A protein surface that mixes exposed hydrophobic side chains with charged ones poses a chemical problem: a binder must cover the greasy parts while paying for any water it strips from their polar neighbours. This site on a BLUF domain-containing protein from Nitrobacteraceae presented such a mixture.

The target sequence was: MFRIVYVSSAVEPFSEGELRQLLGEARSRNEACRVTGMLVYSQAKFLQALEGEPAAVASTFDRISADRRHRNVKTLQRGIFSDQLFGNWAMGFHSDLKAPGQISINSRISLDALDGLTALDFLRSCSRTQTG

The starting 65-residue minibinder was: QNAMLRILRNMRPEIKKRSPRERPRRMRSLRRMFFGEEEEEEEDEEGDEERIDRLFEKIERVVRQ

In silico complex, binder last:
Amino acid sequence: MFRIVYVSSAVEPFSEGELRQLLGEARSRNEACRVTGMLVYSQAKFLQALEGEPAAVASTFDRISADRRHRNVKTLQRGIFSDQLFGNWAMGFHSDLKAPGQISINSRISLDALDGLTALDFLRSCSRTQTG
Amino acid sequence: QNAMLRILRNMRPEIKKRSPRERPRRMRSLRRMFFGEEEEEEEDEEGDEERIDRLFEKIERVVRQ
């Protein structure tokens, strides 16, 4: 199994409806290619892990990297692994979209400040929140 | 209702499971993520559970605001 973890910046902030549409498209494609993973969106940044057969993950990542709705794609971790971390979902999802008008220090969360191993810990915690 | 608080609840024990050598890097990464602090010098601090708990409590206070 091969895993890529990356972070990127949305060109324009996504609405809740746009995120649901993105997830539906991603889940359909990932299911067909037997790719699993977890996607987090926060503060106009995406953090995502992709797992599966190396060729399938690479093809999926190439498509994602070419998507013009985000920029500054940065790989945080990649490699061969023995354990699948996100195997129950074709694509898990978490968003921290909050009520309009609230200003909090959460607005300063920087997903691209995470190193790859910490990003994996965070993504796993997000995945478990969806199952809890 | 706060999804970030639930994520943090799940994450705290995972960080505690990491070896003392692995925990400092994760704690620095979390500090940068939530507070935007400059990268701290690598200190040979042996992680302890009290330091982890204080960090998560600080993060949770900010998340609740």

Every structure and binding outcome here came from computation rather than experiment.

Initially, the binder's first helix laid M4, I7 and M11 against target F122, while its second ran across target I109, L114, L117 and T118. Below, residues numbered above 65 belong to the target, and the rest to the binder. Each design was made from, and compared with, the current lead, at first the starting sequence.

The first design, I7→R + V63→E, was predicted to be a strongly affinity-reducing change. I7 had nestled against H94, F122, S125 and C126, whereas V63, in the third helix, only grazed N106. No reliable binding arrangement emerged. Burying a charge at position 7 was the likelier cause, though neither substitution was tested alone.

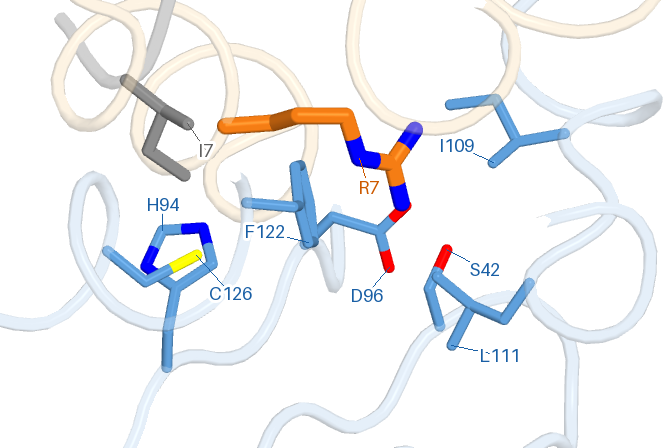
I7→R is overlaid on the earlier pose near target H94, F122 and C126, with the old side chain gray, the new one orange and target residues blue. Here and below, any dashes link polar atoms that lie close in one sampled model; a bond that most other predictions lack is treated as absent in the text.

R6→E greatly weakened predicted binding. R6, in the first helix, had rested on T129, and with its charge reversed the binder could not be placed with confidence. That contact did little to explain so large a loss.

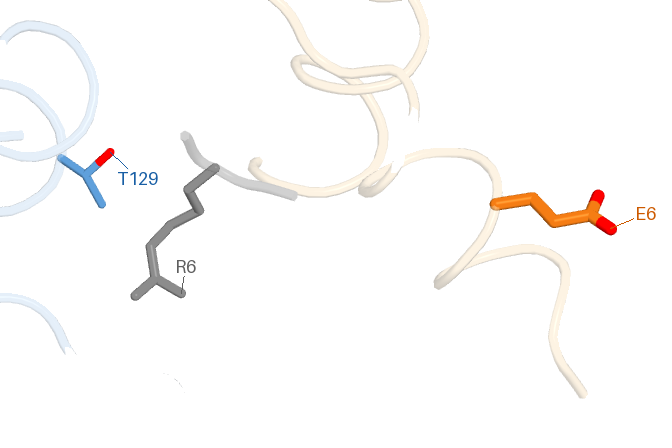
R6→E is overlaid on the earlier pose beside target T129.

Incorporating R26→M boosted predicted affinity, and this design became the current lead. The second-helix arginine had lain against L117 and T118 and formed a salt bridge with D121. Methionine touched the same residues, perhaps covering them without the cost of desolvating a charge. Elsewhere, M4 gained S107 and I109, and E22 reached L117, while I7 left H94 and R25 left D115.

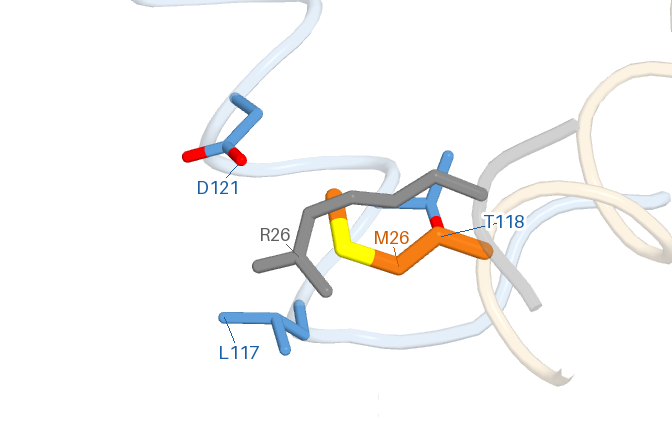
R26→M is shown with target L117, T118 and D121.

Introducing R32→Y + M33→T sharply lowered modelled binding and left no dependable pose. In the second helix, R32 had hydrogen-bonded to the A113 backbone, while M33 had sat among I109, S110, L114 and F122. Short, polar threonine probably filled that space poorly, although the tyrosine may have contributed.

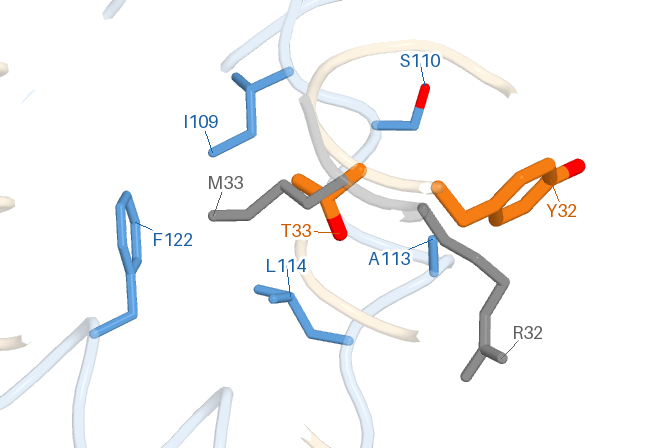
R32→Y + M33→T is shown with target I109, A113, L114 and F122.

Once Q1→S + M33→F was made, the binder was expected to grip far more loosely than the current lead. Its placement became uncertain. The terminal Q1 had merely brushed S104, so suspicion fell on replacing the closely surrounded methionine with a rigid ring.

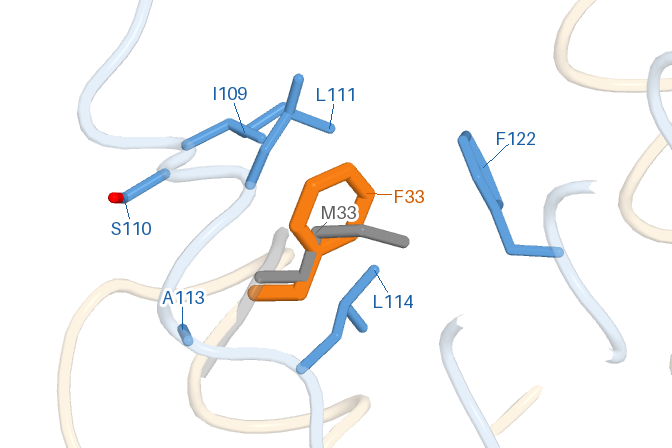
M33→F is shown with target I109, L114 and F122.

As a result of M33→F alone, computed affinity decreased steeply, again without a credible pose. The serine was therefore unnecessary for the loss. Hydrophobicity apparently did not suffice beside I109, L114 and F122, where shape also seemed to count.

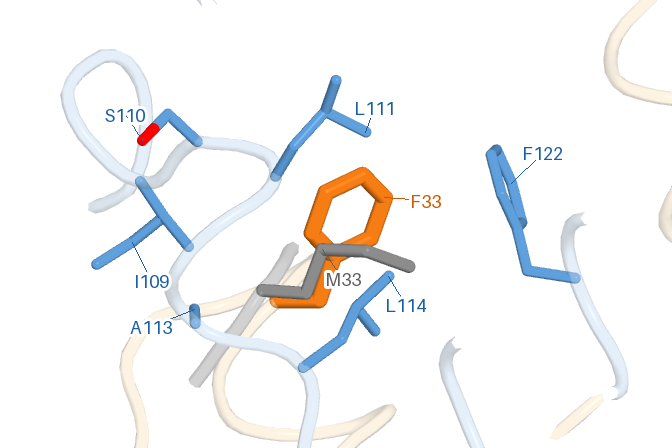
M33→F is shown among target I109, L111, L114 and F122.

R6→E, now made on the lead carrying M26, was predicted to be roughly affinity-neutral and was not kept. Glutamate lay against T129 as arginine had, though R32 lost its hydrogen bond to A113. The contrast with the earlier attempt suggested that a substitution's effect can depend on its background.

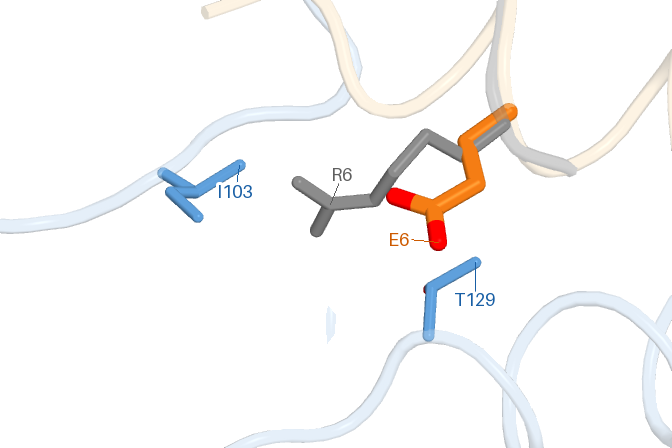
R6→E is shown with target I103 and T129.

M33→V severely weakened modelled binding, and the binder found no convincing position. Valine is hydrophobic but short and branched near the backbone, so it probably could not reach across I109, L114 and F122 as methionine had.

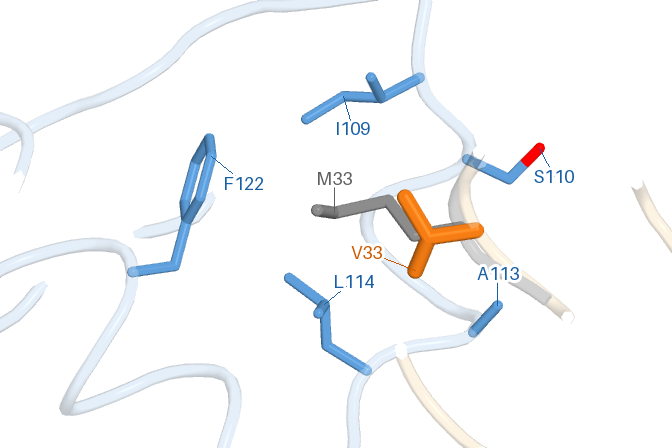
M33→V is shown with target I109, L114 and F122.

Incorporating M11→V + M26→R greatly reduced predicted affinity and left the pose unresolved. M11 had contacted D121 and F122, and M26 had covered L117, T118 and D121. Restoring arginine undid the earlier gain, but the starting design had docked with that arginine, so shortening residue 11 probably hurt too.

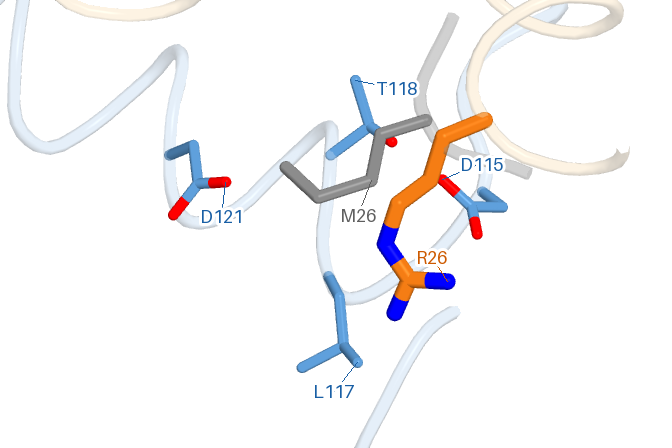
M26→R is shown with target L117, T118 and D121.

Introducing N2→S + R18→W lowered computed binding. In the loop after the first helix, residue 18 exchanged a salt bridge with D121 for contact with L117. Residue 2 lost its faint contacts with S104, I105 and N106, while M4 left S107 and R32 lost its bond to A113. Either substitution could have been responsible.

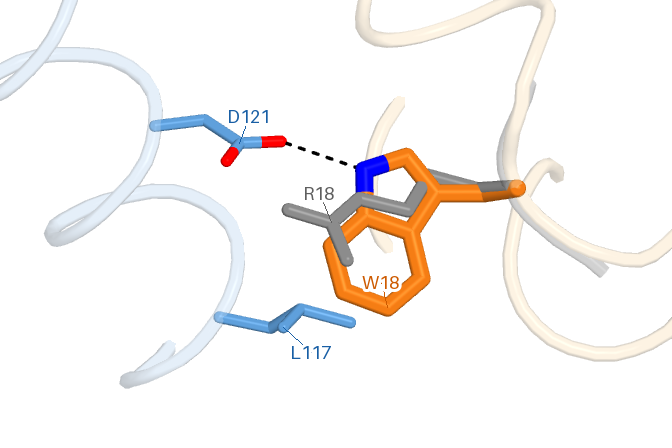
R18→W is shown with target L117 and D121.

With N10→P + M33→F in place, the predicted grip was looser than the current lead's. N10 had leaned on S125 and R128 and hydrogen-bonded to the S125 backbone; proline, which tends to disrupt helices, only skimmed them. The pose shifted, and F33 kept methionine's packing partners and added L111, but lost the backbone hydrogen bond with S110. The shift may have accommodated the ring, making the loss milder than with M33→F alone.

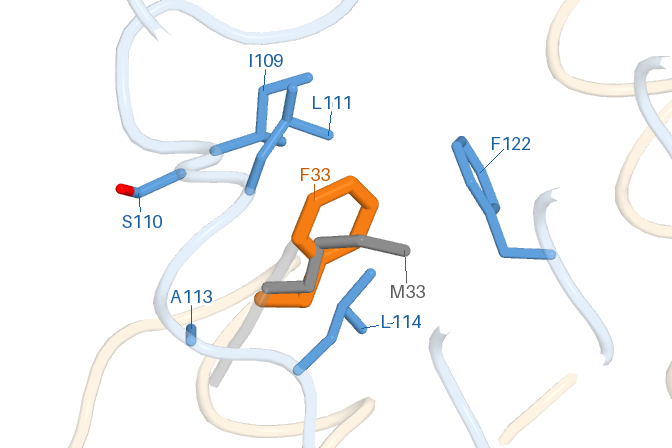
M33→F is shown with target S110, L111, L114 and F122.

As a result of N10→I, predicted affinity increased, and this design became the current lead. Isoleucine stayed against S125 and R128 without the hydrogen bond, and R32's bond to A113 also disappeared. A nonpolar side chain plausibly suited the aliphatic stretch of R128, and isoleucine generally fits a helix better than asparagine.

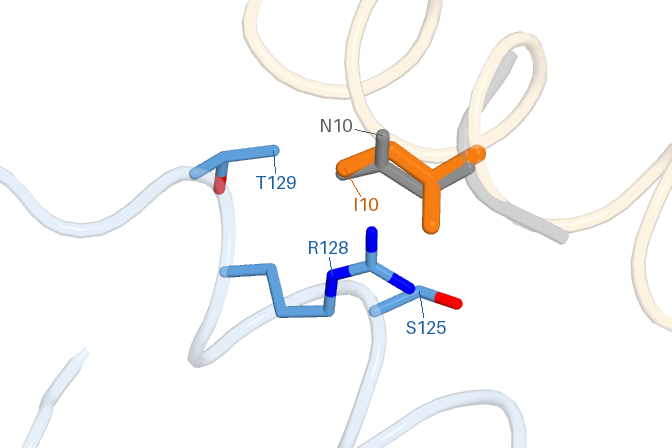
N10→I is shown with target S125, R128 and T129.

F34→V was about affinity-neutral in the modelled complex and was not adopted. This second-helix position lost I109 and only glanced off R108. Meanwhile A3 gained I103 and S104, and R6 gained I103, possibly compensating.

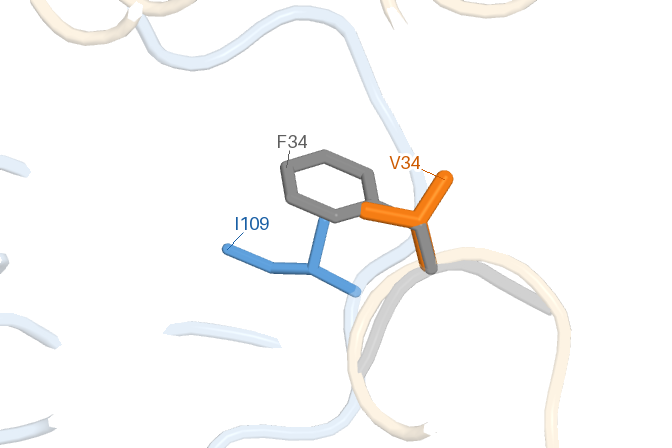
F34→V is shown beside target I109.

F34→M had little effect on predicted binding, so phenylalanine stayed. Methionine preserved the I109 contact, while A3 gained I103, I7 gained I105 and M4 lost I109. Position 34 appeared much more forgiving than position 33.

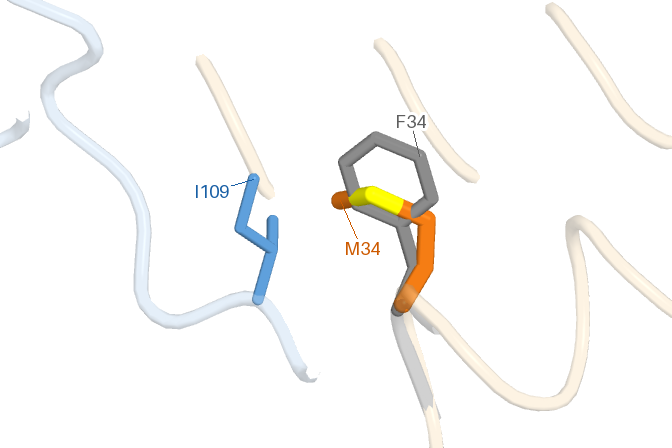
F34→M is shown beside target I109.

Incorporating I10→L + E14→S boosted computed affinity, and both substitutions entered the current lead. Leucine kept the contacts with S125 and R128. One helical turn along, E14 had been only marginally in touch with R124 and R128, whereas serine hydrogen-bonded to D121, which lost its salt bridge with R18. A small neutral donor may have suited that aspartate better than a nearby glutamate, but the credit could not be divided between the substitutions.

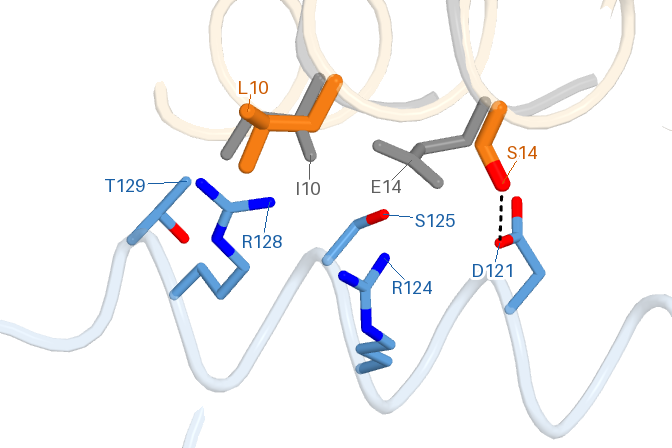
I10→L + E14→S is shown with target D121, R124, S125 and R128.

Introducing I7→M + R32→K lowered predicted binding by a large margin. Residue 7 retained F122, S125 and C126 but traded T129 for I105, and A3 lost its backbone hydrogen bond with S104. Lysine, like arginine, hardly reached S110 and A113. The longer methionine may have nudged the first helix, though these modest changes did not fully explain the loss.

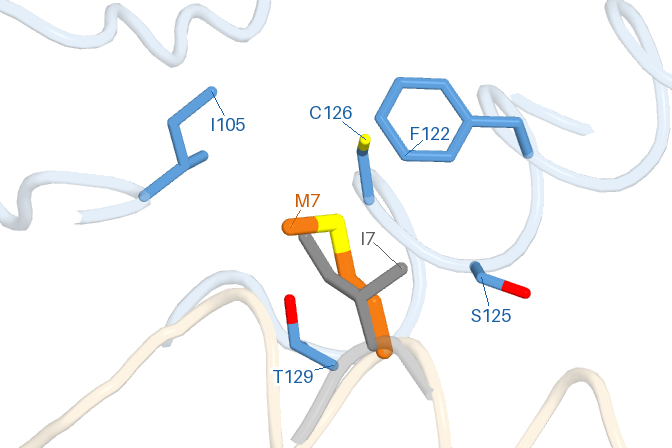
I7→M is shown with target I105, F122, C126 and T129.

Once R51→K was made, the binder was expected to hold on about as tightly as the current lead, which was retained. Neither side chain at this third-helix position made lasting contact with the target.

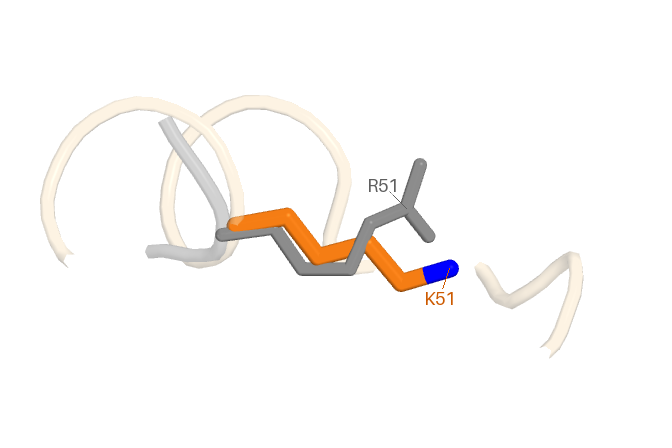
R51→K is shown with no target residue close enough to draw.

As a result of S29→H + L30→Q, modelled affinity fell sharply, and no trustworthy pose remained. Both original second-helix residues had pressed against T118, and S29 had hydrogen-bonded to the D115 backbone. Histidine may have crowded that close approach, or glutamine may have spoiled a nonpolar contact.

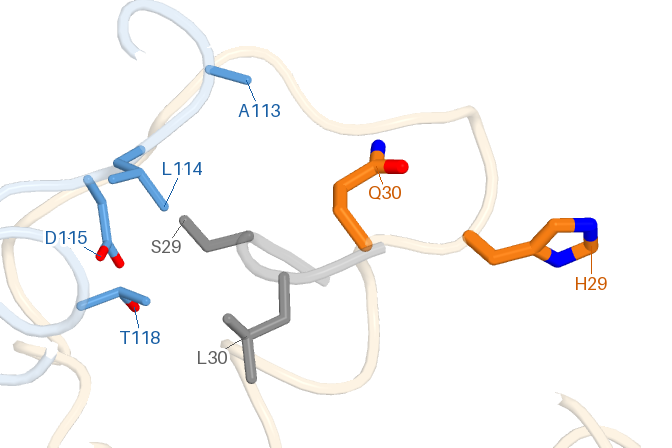
S29→H + L30→Q is overlaid on the earlier pose near target L114, D115 and T118.

E22→D was predicted to be an essentially affinity-neutral change and was not carried forward. The shorter acid still met L117 from the second helix, suggesting that its exact length mattered little.

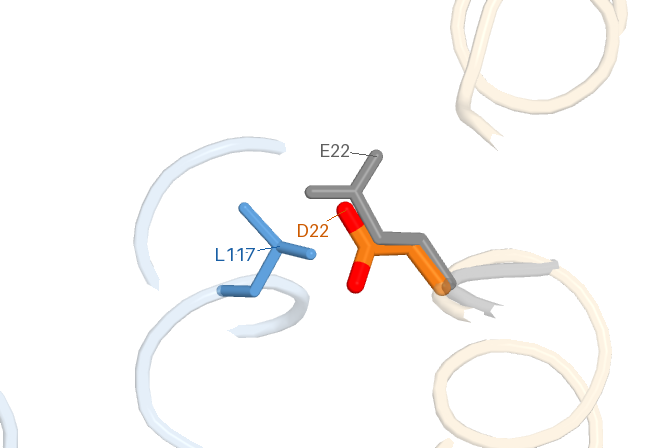
E22→D is shown beside target L117.

The best design overall carried N10→L + E14→S + R26→M. It had a confidently modelled interface and was predicted to bind far better than the start.

Its sequence was: QNAMLRILRLMRPSIKKRSPRERPRMMRSLRRMFFGEEEEEEEDEEGDEERIDRLFEKIERVVRQ

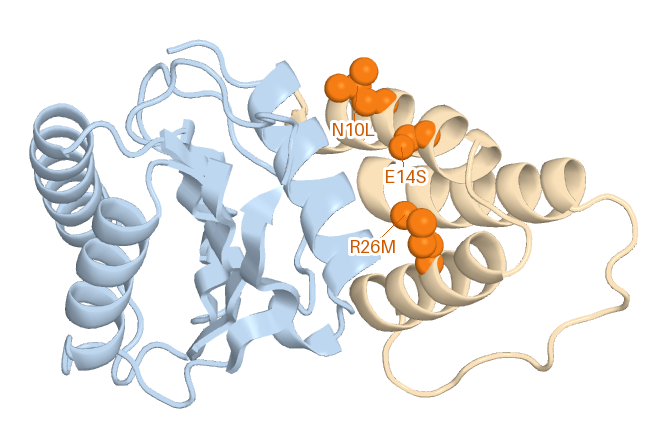
The final complex is shown with the target pale blue, the binder pale orange and the side chains that differ from the start as orange spheres.

Taken together, the predictions favored a hydrophobic centre of binder M4, I7, M11 and M33 around target F122, flanked by backbone hydrogen bonds from A3 to S104 and from M33 to S110. Around it they favored methionine at 26 against L117 and D121, and an aliphatic residue at 10 against S125 and R128. Serine at 14, tested only with L10, supplied a hydrogen bond to D121, while small S29 and nonpolar L30 covered T118. Positions 22, 34 and 51 tolerated the replacements tried, and glutamate at 6 was tolerated only once M26 was present.

The predictions disfavored aromatic or short, branched residues at 33, and a return to arginine at 26. On the less direct evidence of paired substitutions, they also argued against arginine or methionine at 7, proline at 10, valine at 11, tryptophan at 18, and added bulk at 29 or polarity at 30.